The starting design is a nanobody that sits with all three CDR loops and part of its framework against a Limosilactobacillus protein from a MazF family toxin-antitoxin system. All structures and binding effects described here come from computation, not measurement.

Target: MRTNQIYTAYVSWGLDGKRRPVLIVEDKNKNVFCYRITSKYKNKSERIKKNYFPLMDWKIEGLDKQSYIDVGDIIKLSKEHVSFRLVGELSIRDIEALVEFIRNRYEI

Starting nanobody: EVQLVESGGGLVQPGGSLRLSCAASGFTDFSKQQIGWVRRAPGKGEELVAYIDLFDDSTDYADSVKGRFTISADISKNTAYLQMNSLRVEDTAVYYCAKLRPGHPDDYDHWGQGTLVTVSS

Numbering is sequential along each chain, with no antibody scheme. In CDR1, Asp29 pairs with target Arg47, and Lys32 with target Asp70 and Asp73. In CDR2, Asp53 and Asp56 form salt bridges to target Arg20, while Phe55 rests on target Arg36, Ile37, Thr38 and Asp70. Binder Leu48, Tyr51, Leu100 and Pro105 gather around target Trp13. Each mutant is a change to the best nanobody so far, called the template.

## Positions 29 and 105

What does Asp29Tyr/Pro105Val do? Predicted affinity is far lower, and no reliable pose emerges. Losing the salt bridge to target Arg47 may matter, as may disturbing proline's fit against target Trp13 and His81.

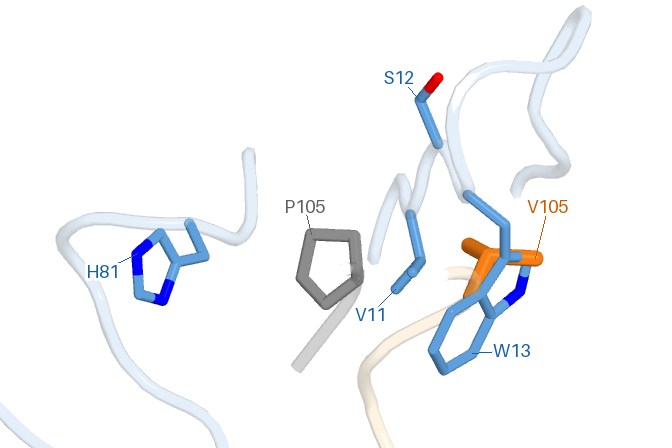
Pro105Val overlaid on the template pose, with the old side chain gray, the new one orange, and target residues including Trp13 and His81 blue. Here and below, any dashes link polar atoms that lie close in one sampled model; the text follows the consensus of the predictions, so the two can differ.

## Position 31

How does Ser31Glu fare? It scores above the template and replaces it. The CDR1 serine only grazes target Lys44 and Ile48, whereas glutamate hydrogen-bonds to target Ser45, backbone included, and lies against Ile48. Its longer reach seems to outweigh a lost hydrogen bond from the binder's Phe55 backbone to target Thr38.

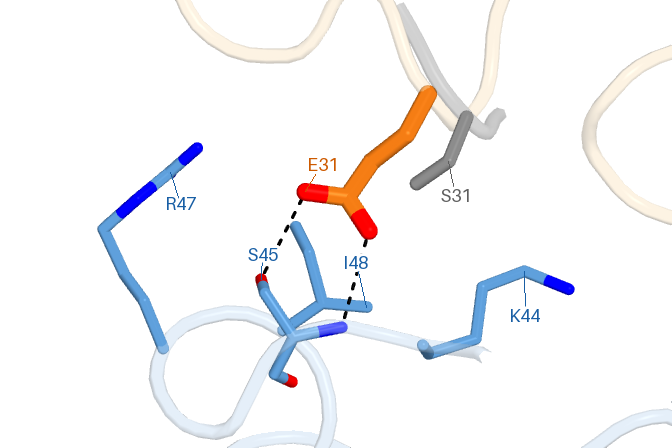
Ser31Glu beside target Lys44, Ser45 and Ile48.

## Positions 53 and 100

What comes of Asp53Glu/Leu100Ile? The calculation strongly disfavors it and finds no dependable pose. Both substitutions conserve chemistry, so side-chain length at target Arg20 or shape at target Trp13 may be critical.

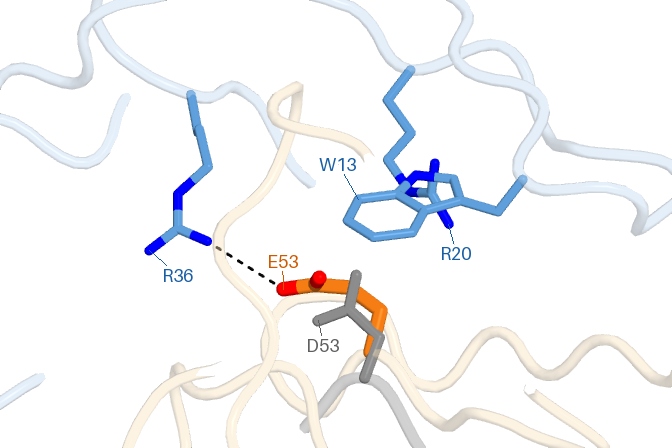
Asp53Glu near target Arg20 and Arg36.

## Positions 29 and 57

And Asp29Ser/Asp57Gly? It scores far below the template, with its placement uncertain. Serine cannot keep the salt bridge to target Arg47, and glycine lacks the side chain that hydrogen-bonds to target Asn43; either loss could contribute.

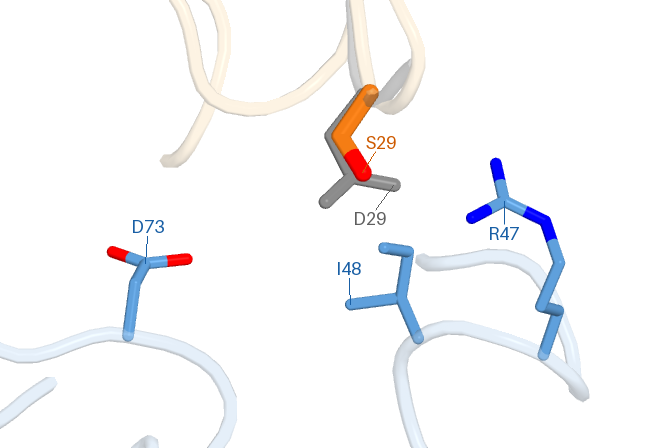
Asp29Ser overlaid on the template pose near target Arg47 and Ile48.

## Positions 57 and 105

What effect has Asp57Glu/Pro105Phe? Predicted affinity is higher, and both substitutions carry forward. Glu57 trades the hydrogen bond to target Asn43 for a salt bridge to Lys44 and contact with Lys40, a natural setting for an acid. In CDR3, Phe105 meets target Trp13 and Gly14 instead of His81.

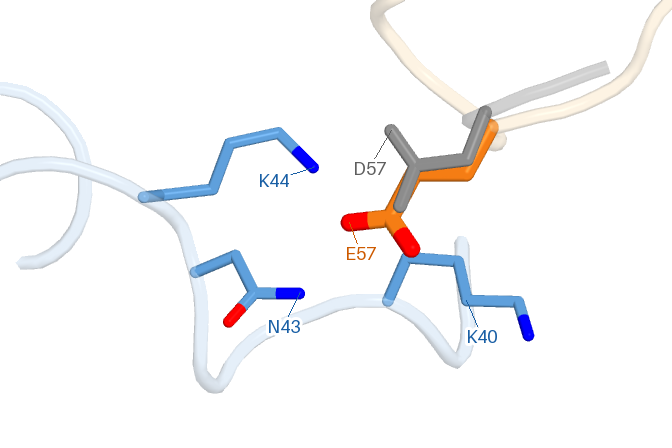
Asp57Glu among target Lys40, Asn43 and Lys44.

## Positions 101 and 106

Where does Arg101Ser/Asp106Phe land? It scores about level, so the template stays. Binder residue 101 bonds to target Trp13 through its backbone, which serine preserves, and residue 106 only brushes that tryptophan either way. Binder Asp60 loses its hydrogen bond to target Gly17 without evident net cost.

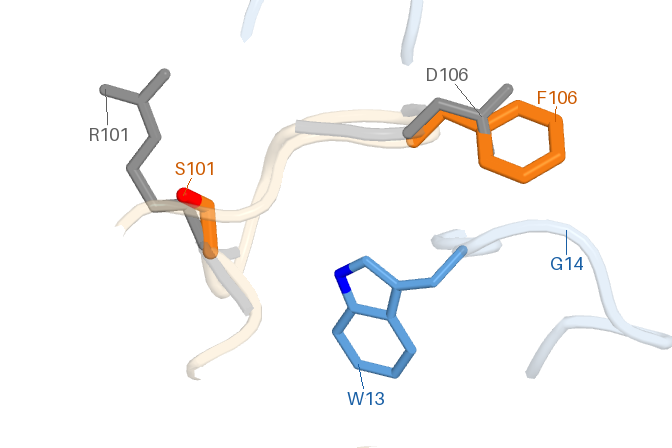
Arg101Ser/Asp106Phe near target Trp13 and Gly14.

## Positions 51, 53, 57 and 102

What happens with Tyr51Trp/Asp53Glu/Glu57Tyr/Pro102Thr? The modelled interface deteriorates sharply, leaving no trustworthy pose. The mutant alters two partners of target Arg20, removes the acid facing target Lys44 and replaces the proline against target Ile75, so no single cause stands out.

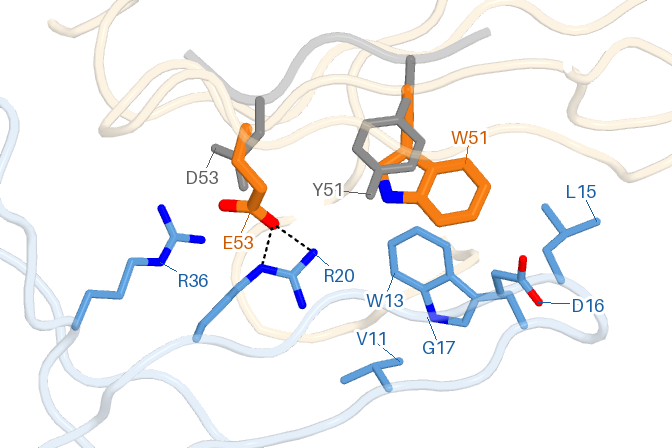
Tyr51Trp/Asp53Glu around target Trp13, Leu15 and Arg20.

## Positions 34 and 106

How is Gln34Met/Asp106Phe judged? It is favored by the calculation and becomes the template. Like glutamine, Met34 lies against target Trp13, and its less polar side chain may suit the ring better, though it is not tested alone. Phe106 makes no lasting contact, and binder Arg101 loses its backbone bond to target Trp13.

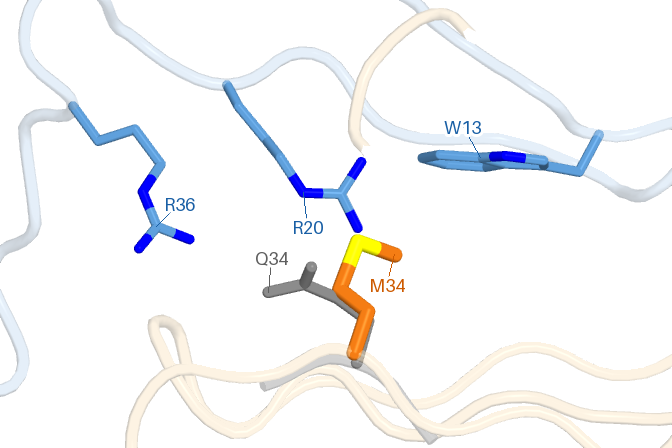
Gln34Met beside target Trp13, Arg20 and Arg36.

## Positions 57 and 101

What about Glu57Asp/Arg101Lys? It is predicted to diminish binding greatly. The shorter acid still touches target Lys40 but no longer bridges to Lys44, while binder residue 101 stays marginal. Binder Ser58 gains a hydrogen bond to target Arg20 as Tyr51 loses one, and links to target Arg36 and Lys18 also go, suggesting a wider disturbance.

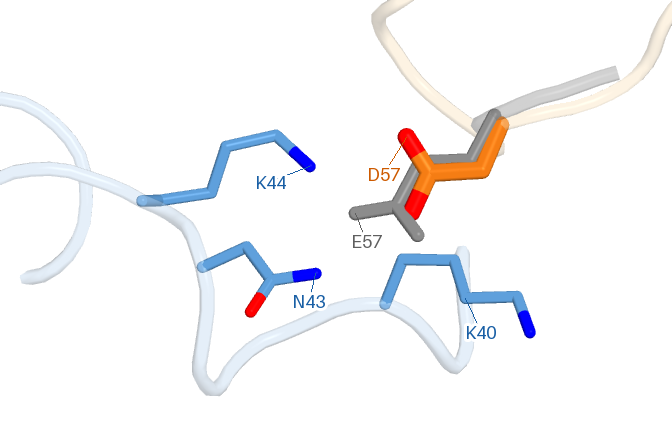
Glu57Asp near target Lys40 and Lys44.

## Position 104

What does His104Phe do alone? Predicted affinity is lower. The backbone hydrogen bond to target Trp13 disappears, and phenylalanine merely skims target Trp13, Lys76 and Ser78. A new bond from binder Ser58 to target Lys18 apparently cannot compensate.

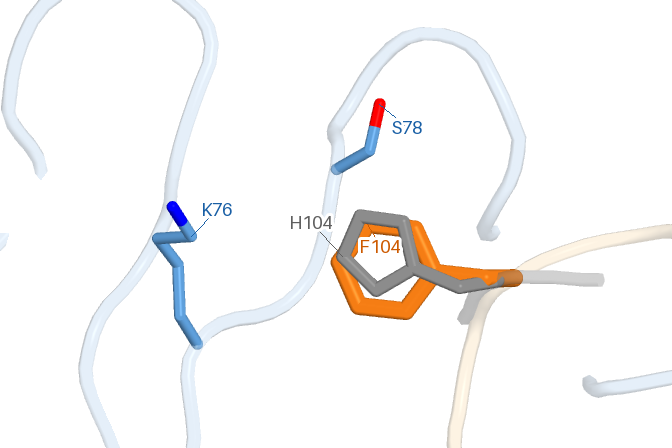
His104Phe beside target Lys76 and Ser78.

## Positions 53, 54, 103 and 104

How does Asp53Gln/Leu54Arg/Gly103Leu/His104Ala compare? It scores far below the template and cannot be placed reliably. Possible causes include losing a salt bridge to target Arg20, adding positive charge near target Lys44, and crowding target Val11 and Leu77 with leucine.

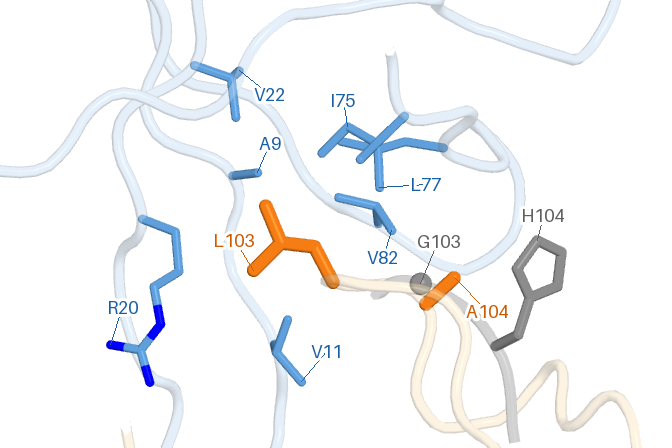
Gly103Leu/His104Ala near target Val11, Leu77 and Val82.

## Positions 55 and 100

What follows from Phe55Trp/Leu100Asp? It is heavily disfavored by the calculation, with no settled pose. Tryptophan may be too bulky for the site at target Arg36 to Thr38, and aspartate brings charge near the largely nonpolar target Trp13.

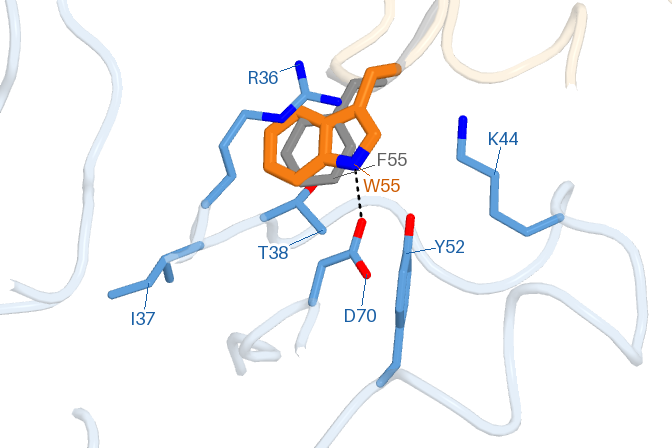
Phe55Trp among target Arg36, Ile37, Thr38 and Asp70.

## Positions 31 and 57

And Glu31Trp/Glu57Asp? Predicted affinity is much lower, and the pose is unresolved. The hydrogen bonds to target Ser45 and the salt bridge to target Lys44 probably both suffer when these glutamates go.

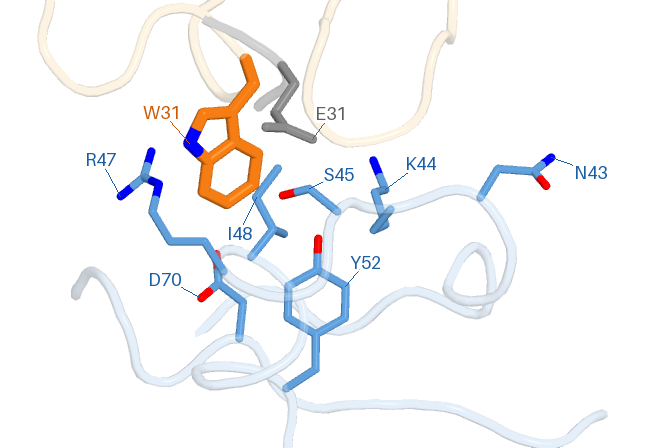
Glu31Trp near target Lys44, Ser45 and Ile48.

## Positions 31, 51, 53 and 56

What does Glu31Tyr/Tyr51Ile/Asp53Tyr/Asp56Tyr bring? The modelled interface deteriorates severely, with no credible pose. A likely reason is the removal of three acids and a hydroxyl that engage target Ser45, Lys18 and Arg20.

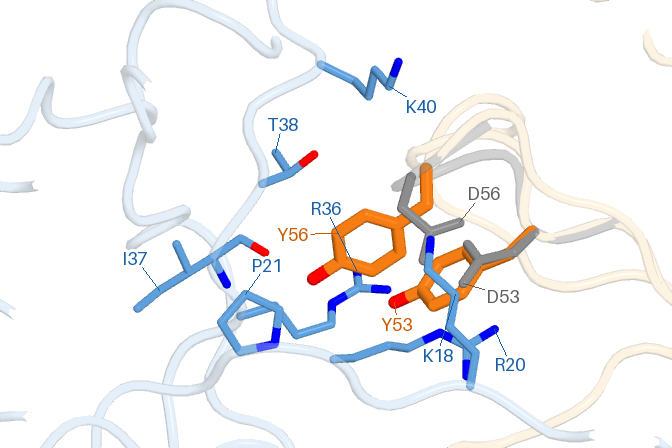
Asp53Tyr/Asp56Tyr overlaid on the template pose near target Lys18, Arg20 and Arg36.

## Positions 101 and 104 to 106

How does Arg101Ser/His104Phe/Phe105Pro/Phe106Asn fare? It is predicted to boost binding and becomes the template. Phe104 gives up histidine's backbone bond to target Trp13 but settles on target Lys76, Leu77 and Ser78. Phe105 has no stable contact by this stage, whereas the restored proline nestles against target Val11, Trp13 and His81. Binder Gly103 gains a backbone-to-backbone hydrogen bond with target Ser78, while Ser101 and Asn106 stay peripheral. Since His104Phe alone is disfavored, its neighbors may reshape the loop to seat the ring.

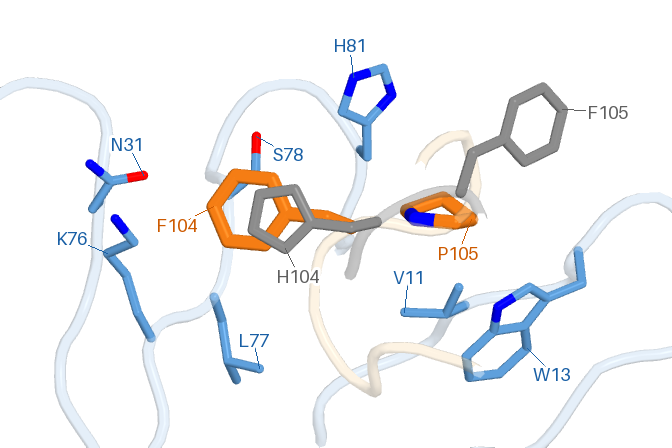
His104Phe/Phe105Pro with target Val11, Trp13, Lys76, Leu77, Ser78 and His81.

## Histidine at position 55

What does Phe55His change? Predicted affinity is far lower, with no convincing pose. The smaller, more polar ring probably cannot reproduce phenylalanine's packing against target Arg36, Ile37, Thr38 and Asp70.

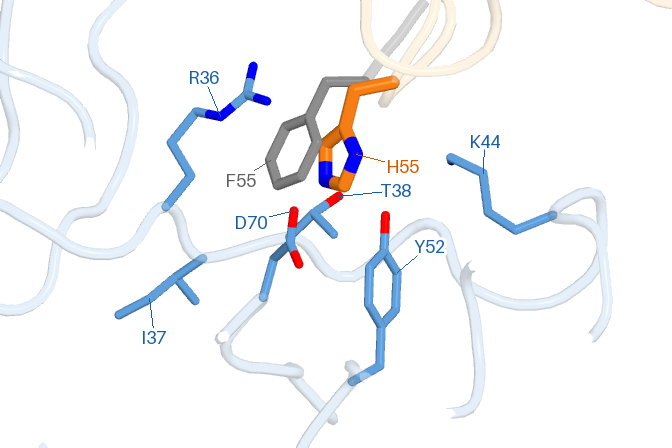
Phe55His overlaid on the template pose near target Arg36, Thr38 and Asp70.

## Glutamine at position 55

And Phe55Gln? It scores below the template. Glutamine hydrogen-bonds to target Arg36, Tyr52 and Asp70 but keeps close packing only with Arg36. That arginine gains salt bridges to binder Asp53 and Asp56 and loses its bond to the binder's Lys32 backbone. The new polar links seem to repay only part of the lost packing.

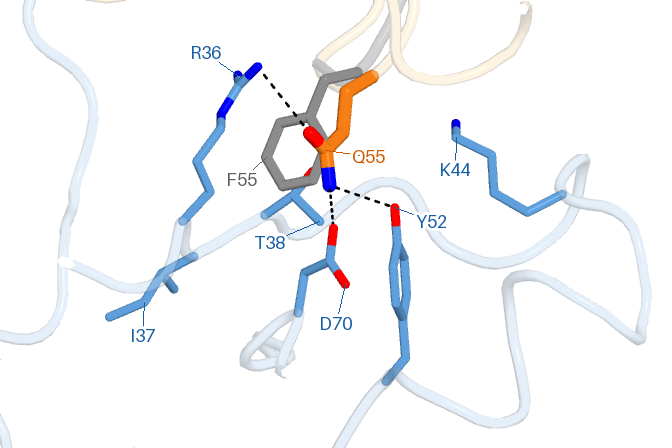
Phe55Gln among target Arg36, Tyr52 and Asp70.

## What the target wants

The best design scores far above the start and carries Ser31Glu/Gln34Met/Asp57Glu/Arg101Ser/His104Phe/Asp106Asn.

Final nanobody: EVQLVESGGGLVQPGGSLRLSCAASGFTDFEKQMIGWVRRAPGKGEELVAYIDLFDESTDYADSVKGRFTISADISKNTAYLQMNSLRVEDTAVYYCAKLSPGFPNDYDHWGQGTLVTVSS

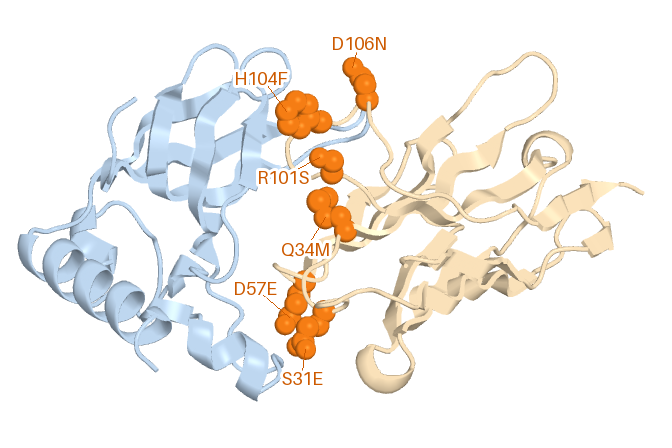
The final complex, with the target pale blue, the binder pale orange and side chains that differ from the start as orange spheres.

The predictions favor acids facing the target's basic residues: Asp29 at target Arg47, Asp53 and Asp56 at target Arg20, and the longer Glu57 at target Lys44. Binder Glu31 reaches target Ser45, while binder Lys32 complements target Asp70 and Asp73.

They also favor fitted, largely nonpolar packing: Phe55 against target Arg36 to Thr38, and Met34, Leu48, Tyr51, Leu100 and Pro105 around target Trp13. Phe104 is favored only within the remodelled CDR3, between Gly103 and Pro105.

The calculations argue against polar replacements for binder Phe55 and, from combined substitutions only, against replacing Asp29, Glu31 or Asp53, shortening Glu57, or enlarging Gly103. Even substitutions that conserve chemistry can be costly here, and extra hydrogen bonds need not mean higher predicted affinity.